# Fitting a two-helix minibinder to Rex

The surface this binder covers on Rex, a bacterial redox-sensing transcriptional repressor, is built mostly of helices and loops. Leucines, isoleucines and aromatic rings form oily patches, with charged and polar side chains between them. The 90-residue minibinder lays two helices across this surface.

Target sequence: MGRHKVQNTPAIRRMPTYLHKLMLMHADGEQFASTSRLADYINLDPIIVRKDFELTGLKGFPGVGYKTKDLIEAIRRFLGWNVPRRACLLGAGSLGNALLGYEEFAEYGMVITDVFDADPKKIGTKVHGYPIQDVRRLPEAVKKSKPQLAIICVSSDAAQTVVDELIDCGVKAFWNFANICLKVPPDVVVQREVIAGGFALLSMKLKKHSSLLGME

Starting binder: PTVEEMREDAKKMLRILRRKADALLQAKKDFFDHAKWLEENQDSMSPEEQERAQKRRARLFKDVFNAKFLANIQFDDLEDKMAAFLEAKS

Here is the predicted structure of the unmutated complex.
Amino acid sequence: MGRHKVQNTPAIRRMPTYLHKLMLMHADGEQFASTSRLADYINLDPIIVRKDFELTGLKGFPGVGYKTKDLIEAIRRFLGWNVPRRACLLGAGSLGNALLGYEEFAEYGMVITDVFDADPKKIGTKVHGYPIQDVRRLPEAVKKSKPQLAIICVSSDAAQTVVDELIDCGVKAFWNFANICLKVPPDVVVQREVIAGGFALLSMKLKKHSSLLGME
Amino acid sequence: PTVEEMREDAKKMLRILRRKADALLQAKKDFFDHAKWLEENQDSMSPEEQERAQKRRARLFKDVFNAKFLANIQFDDLEDKMAAFLEAKS
Repeated sequence: MGRHKVQNTPAIRRMPTYLHKLMLMHADGEQFASTSRLADYINLDPIIVRKDFELTGLKGFPGVGYKTKDLIEAIRRFLGWNVPRRACLLGAGSLGNALLGYEEFAEYGMVITDVFDADPKKIGTKVHGYPIQDVRRLPEAVKKSKPQLAIICVSSDAAQTVVDELIDCGVKAFWNFANICLKVPPDVVVQREVIAGGFALLSMKLKKHSSLLGME
Repeated sequence: PTVEEMREDAKKMLRILRRKADALLQAKKDFFDHAKWLEENQDSMSPEEQERAQKRRARLFKDVFNAKFLANIQFDDLEDKMAAFLEAKS
């Protein structure tokens, strides 16, 4: 059977959601996860979920499901998230604070090495154990820590300027939580995150599809 | 499946996605409203009140991530169904 990269791409995009739900189930003390129950929660065909889990190579227990902890680890290995990626975080406001306190990021293969803010009241303090550095010293810190990824949690007004400076420092991967489309060179990868952004693009896509389907 | 069956399946998925998108929007609103309230009121709060409010901020943030993950899966599923429907229609 020919396995196309396009078919594996949808499975790869679903794996983080599986991982998230499995971590919640594990935290609730559930030792086993059934594919049908997970599929019901996510609203996916159980056959799709079963095929995705087969890609990890882990075998389930007939009639019981998978050991939740083993499946979490299998998915992490499948995604390469068992090897941590170094990240710096820009903006220690409410969103940045929530991200720094989200301990589950370690399960997603991310380690935050540096945190920056422009606010003199925050510089020199700690948030969730992370010392807040002055964003004006960003080139010196980034040259030393060499983060593979920058997480952008600054205001939309400041986001492009900070990103341009990070690109000049050699950072080529960004996780953008600011509510703007970043302008970047072709060799720079930006993952845009809807959490902090406006709802407009999703609403437009929903409206377009509704029209194409003949719906209100 | 027929073209009309594809259309009805895509309609069903679009309704589910709208519901998940609304849940995501509500989760975002709850988080940012609380985060703003906490910033405005933090200095007048006892340490115990601050701790409770900070724990609530963390929980609301997890709720945003949960809603995002659910909406993302549904969106990808709908995009696949739309592509199949439009190809079959042409």

All structures and binding outcomes here come from computational prediction, not from measurement. Each mutant is compared with the reference, the best design so far, and its substitutions carry forward only if it becomes the new reference. Substitutions are always in the binder.

## The outer edges of the interface

Problem: What does Asp77Tyr, on helix 2, do to the starting design?

Solution: Predicted binding is about the same, so the start remains the reference. Aspartate rests against Rex's Leu44, and the larger tyrosine also reaches Ile48. Elsewhere, binder Lys20 and Phe69 lose hydrogen bonds, which may offset the added contact.

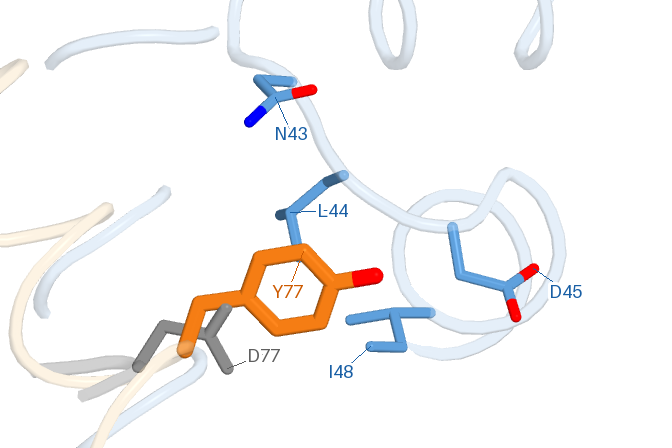
Asp77Tyr beside Rex's Asn43, Leu44, Asp45 and Ile48, with the old side chain gray, the new one orange and target residues blue. Each close-up shows one of several predicted models, with close polar atoms joined by dashes; a bond that most other predictions lack is treated as absent in the text.

Problem: Does Lys89Ile, at the tip of helix 2, matter?

Solution: The model sees little difference. Lysine only grazes Rex's Leu212 and isoleucine finds no lasting partner, so little seems to be at stake.

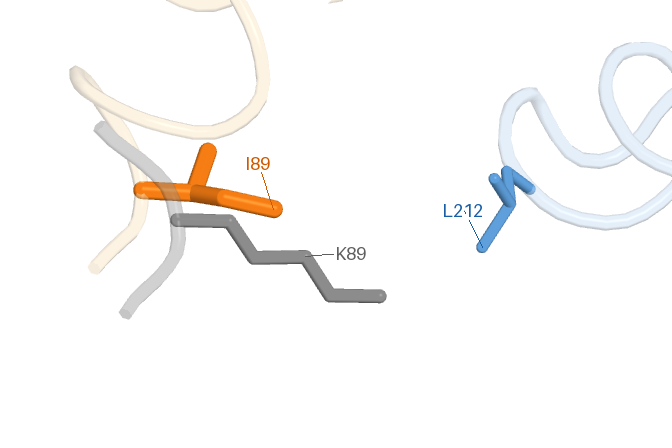
Lys89Ile near Rex's Leu212.

Problem: How does Lys11Arg fare on helix 1?

Solution: It leaves predicted binding level. Arginine keeps lysine's contacts with Rex's Leu213 and Met215 and adds hydrogen bonds to the backbone of Leu213 and Gly214. Binder Arg7 loses its own bond to that backbone, suggesting an even trade.

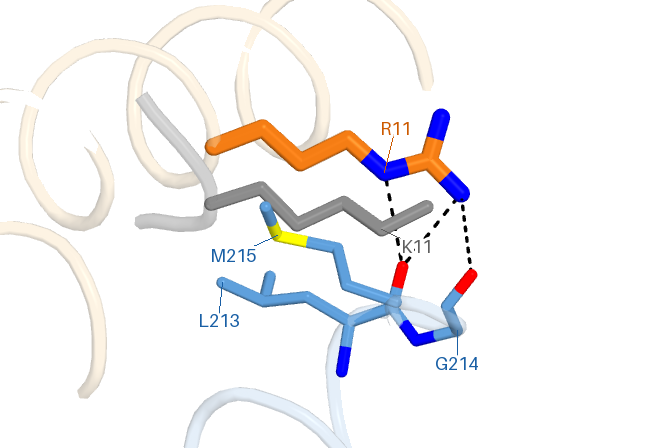
Lys11Arg with Rex's Leu213, Gly214 and Met215.

## Aromatic side chains along both helices

Problem: What happens when Phe69Asn replaces a ring on helix 2 with a small amide?

Solution: It is predicted to improve binding, and this mutant becomes the reference. Phenylalanine lies against Rex's Thr17, His20 and Tyr108, with a backbone hydrogen bond to Thr17, whereas asparagine merely brushes Thr17.

Other binder residues gain contacts: Lys20 hydrogen-bonds to Rex's Asn43, while Arg57 and Ala58 meet Rex's Ser94 and Gly101, respectively. Although binder Phe61 and Ile73 lose some packing, removing the ring may let the helices settle more comfortably.

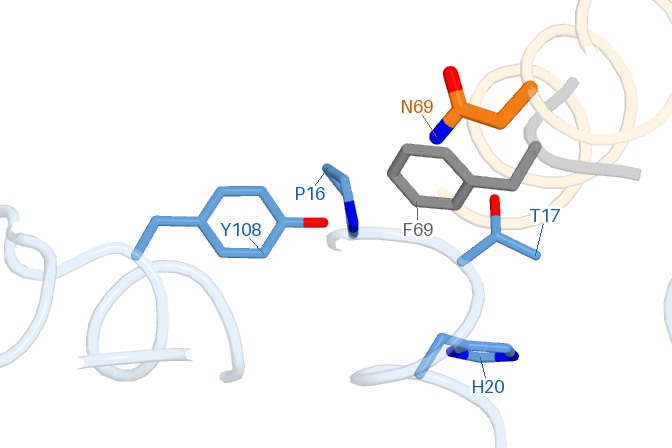
Phe69Asn facing Rex's Pro16, Thr17, His20 and Tyr108.

Problem: What comes of Arg7Tyr, early in helix 1?

Solution: There is no clear predicted gain or loss. Both residues hydrogen-bond to the backbone of Rex's Leu213, and tyrosine also leans on that leucine. Binder Phe75 meanwhile loses contact with Rex's Leu202.

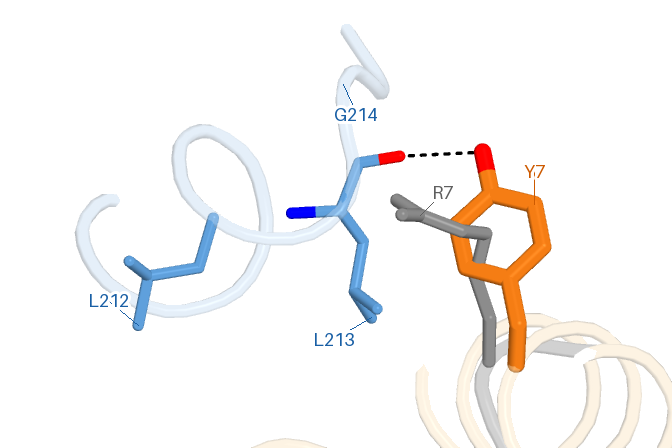
Arg7Tyr beside Rex's Leu212, Leu213 and Gly214.

Problem: How does Phe32Trp, a larger ring on helix 1, compare?

Solution: The mutant is about as likely to bind, by the model. Phenylalanine touches Rex's Ile195 and Ala196, while tryptophan only skims Ser94, so the original contacts appear dispensable.

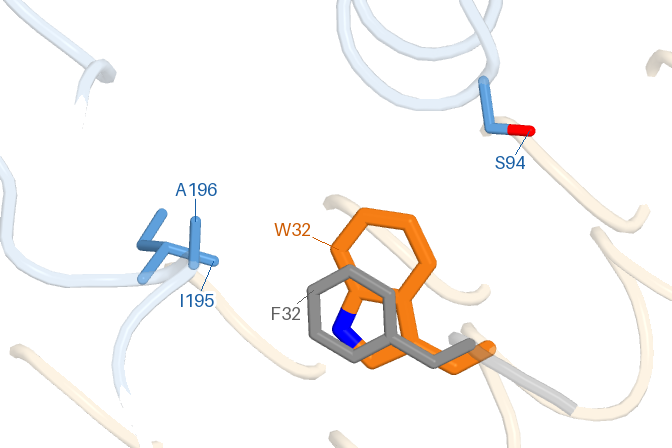
Phe32Trp with Rex's Ser94, Ile195 and Ala196.

Problem: And Phe75Leu, a smaller hydrophobic residue on helix 2?

Solution: Predicted binding is stronger, and Leu75 joins Asn69 in the reference. Phenylalanine contacts Rex's Leu202 and Lys205, and leucine keeps only the lysine. That lysine now forms a salt bridge with binder Glu79, perhaps because the smaller side chain leaves room for the charges to pair. Binder Leu24 also meets Rex's Phe199, and binder Gln74 hydrogen-bonds to Rex's Asn43.

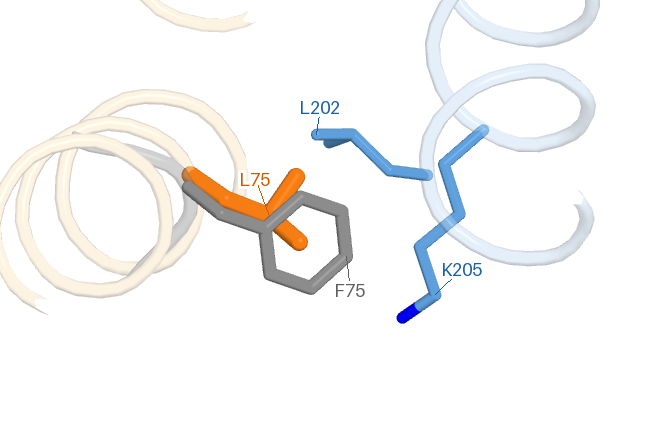
Phe75Leu next to Rex's Leu202 and Lys205.

## Around Rex's Ala98 and Phe199

Problem: What do Arg18Phe on helix 1 and Ala58Leu on helix 2 do together?

Solution: The pair is predicted to impair binding and is dropped. Arg18 lightly touches Rex's Leu206, Ser210 and Met215, while phenylalanine settles against Leu206. Ala58 sits against Rex's Gly101, but leucine meets Tyr102 instead. Alanine facing glycine lets helices approach closely, so leucine may be too bulky, though either substitution could be responsible.

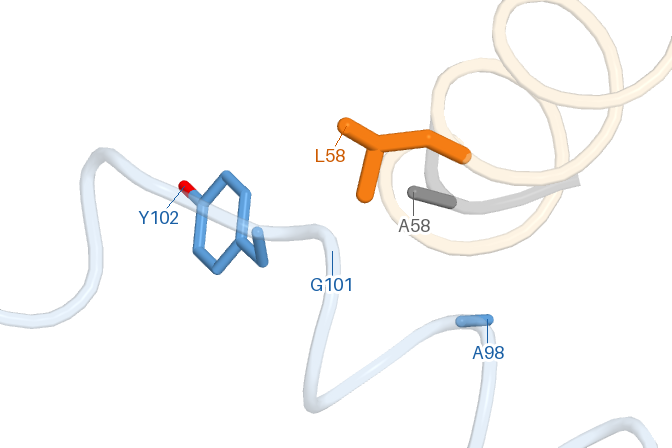
Ala58Leu opposite Rex's Ala98, Gly101 and Tyr102.

Problem: What follows from Leu24Ile with Phe31Asp, both on helix 1?

Solution: The result is a predicted loss, and the reference stands. Isoleucine preserves leucine's contact with Rex's Phe199, but aspartate gives up the ring's hold on Rex's Leu95 and Ala98. Binder Lys28 also loses its hydrogen bond to the backbone of Rex's Ile195. A carboxylate suits an oily patch poorly, making Phe31Asp the likelier cause, although it is not tested alone.

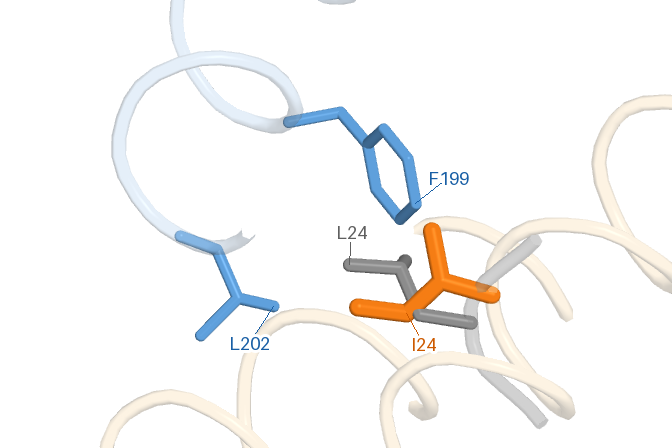
Leu24Ile near Rex's Phe199 and Leu202.

Problem: How does helix 1 take Arg18Gln plus Leu25Gln?

Solution: Predicted binding holds steady. Gln18 rests on Rex's Leu206, which arginine only grazes, and Gln25 retains leucine's contact with Rex's Phe199. Glutamine's methylene groups may supply enough nonpolar surface at both sites.

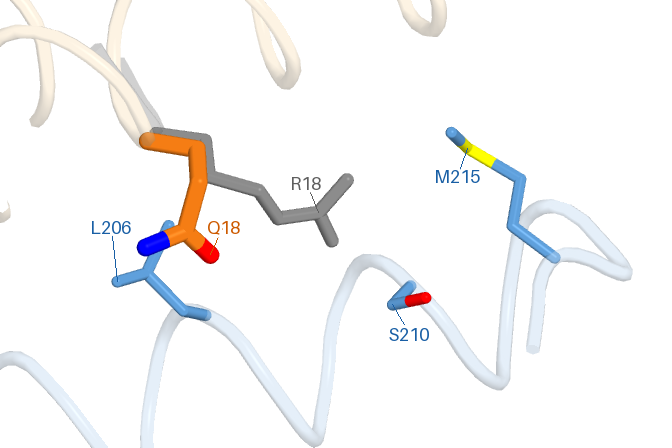
Arg18Gln with Rex's Leu206, Ser210 and Met215.

Problem: What does the added hydroxyl of Ala58Ser do?

Solution: It makes no appreciable difference to predicted binding. Serine keeps alanine's contact with Rex's Gly101, touches Ala98 and hydrogen-bonds to its backbone. Binder Phe31, however, slips off Rex's Leu95, possibly cancelling any benefit.

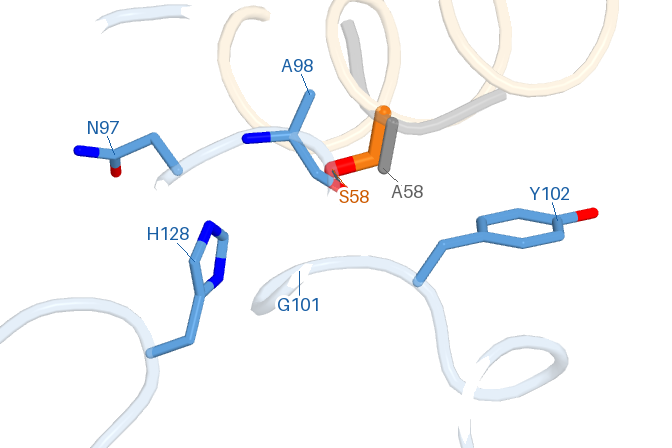
Ala58Ser among Rex's Asn97, Ala98, Gly101, Tyr102 and His128.

## Along the face of helix 1

Problem: Does Ile16Trp change the picture?

Solution: By the model, binding is essentially unchanged. Both side chains lie against Rex's Asn43, so the extra bulk finds no new partner, and binder Gln74 loses its hydrogen bond to the same residue.

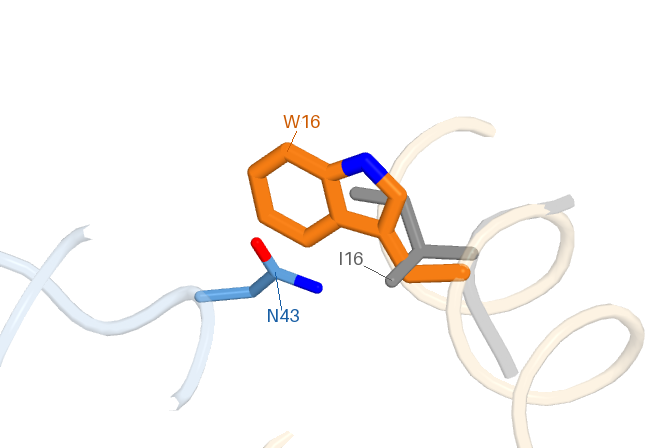
Ile16Trp beside Rex's Asn43.

Problem: What about Ala10Val, paired with Gln54Glu on helix 2?

Solution: This mutant is less likely to bind, by the model, and neither substitution is kept. Valine touches Rex's Leu213 just as alanine does, and position 54 trades a faint contact with Rex's His128 for one with Asn97. The contacts do not explain the loss.

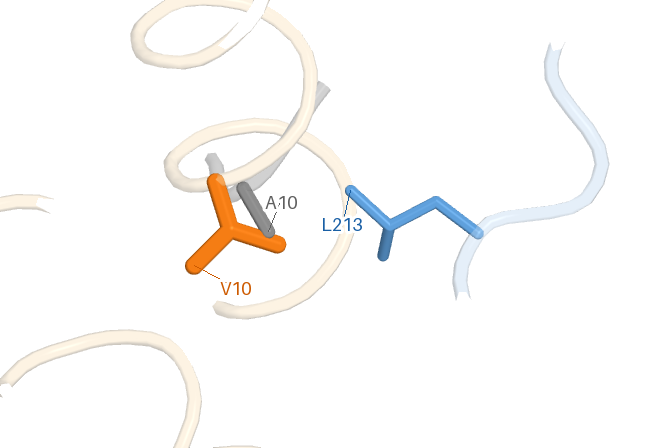
Ala10Val against Rex's Leu213.

Problem: What is the effect of Leu25Tyr?

Solution: Predicted binding stays where it is. Tyrosine takes over leucine's contact with Rex's Phe199, while binder Ala21 and Leu24 lose theirs. The ring seems to replace its neighbours' packing instead of adding to it.

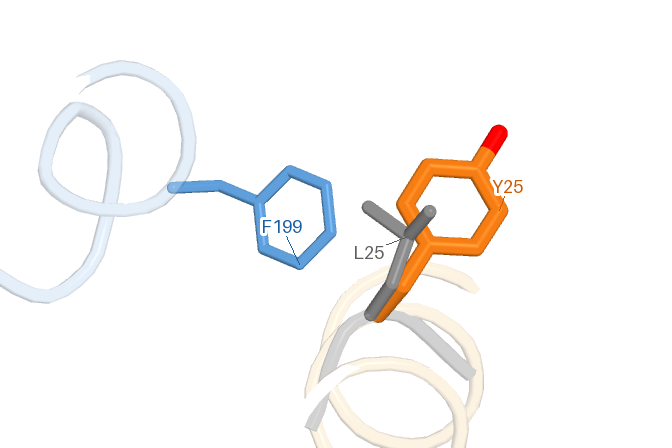
Leu25Tyr with Rex's Phe199.

## Helix 2 beside Rex's Tyr102 and Leu44

Problem: What happens when Lys62Gly is combined with Asp77Tyr?

Solution: The predicted gain is large, and both substitutions enter the reference. Lys62 contacts Rex's His20 and Tyr102 and forms a salt bridge with Glu104, whereas glycine hardly reaches Tyr102. Tyr77 again extends aspartate's contact with Rex's Leu44 to Ile48. Binder Phe61 regains Rex's Tyr102, and binder Lys20 replaces Gln74 in hydrogen-bonding to Rex's Asn43.

Asp77Tyr alone is neutral in the starting design, which suggests that removing the long lysine matters, perhaps by letting Phe61 sit closer. But Lys62Gly is never tested alone and the background has changed, so the gain belongs to the pair.

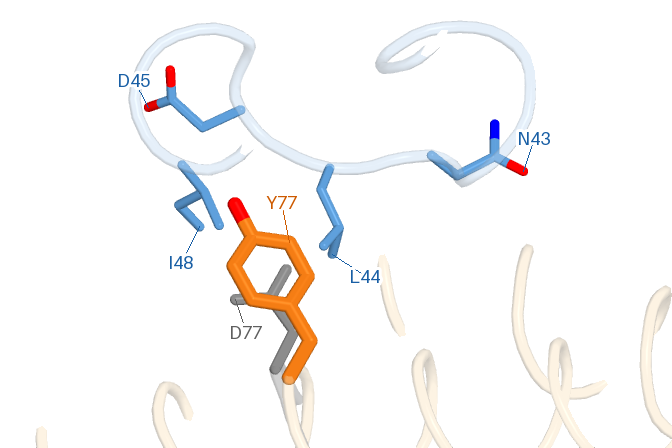
Asp77Tyr with Rex's Asn43, Leu44, Asp45 and Ile48.

## The whole interface

The best design carries Lys62Gly, Phe69Asn, Phe75Leu and Asp77Tyr. Its predicted binding is far stronger than the start's, and its interface is modelled with confidence.

Final binder: PTVEEMREDAKKMLRILRRKADALLQAKKDFFDHAKWLEENQDSMSPEEQERAQKRRARLFGDVFNAKNLANIQLDYLEDKMAAFLEAKS

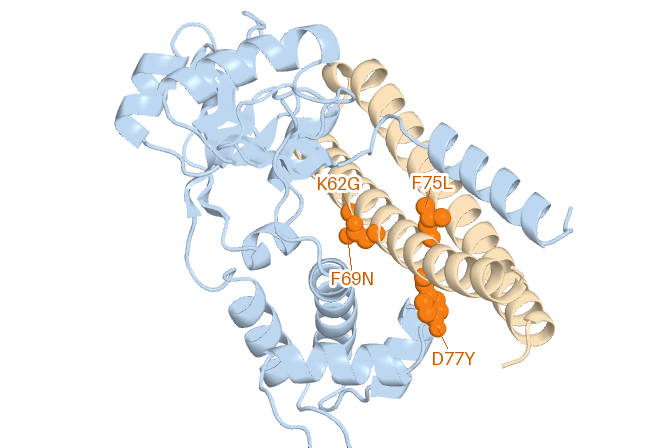
The final complex, with Rex pale blue, the binder pale orange and side chains that differ from the start as orange spheres.

The predictions favor a binder that covers Rex's oily patches with hydrophobic side chains. Binder Phe31 and Phe61 cover Rex's Leu95 and Ala98, and binder Phe65 meets Rex's Trp175 and Phe177. Binder Leu14, Leu17, Ala21 and Leu24 follow the target helix from Phe199 to Leu213, while binder Ile73 and Tyr77 share Rex's Leu44. Charged side chains complete the fit, with binder Lys68, Asp76 and Glu79 pairing with Rex's Glu193, Arg13 and Lys205, respectively.

Along helix 2, the model prefers less bulk at selected positions: asparagine at 69, leucine at 75 and, together with Tyr77, glycine at 62. Binder positions 7, 11, 16, 25, 32 and 89 tolerate the alternatives tried. On the less certain evidence of paired substitutions, the predictions argue against a charge at 31, a bulky residue at 58, and Ala10Val with Gln54Glu. Above all, they favor side chains that leave room for the rest of the binder to fit, even at the cost of their own contacts.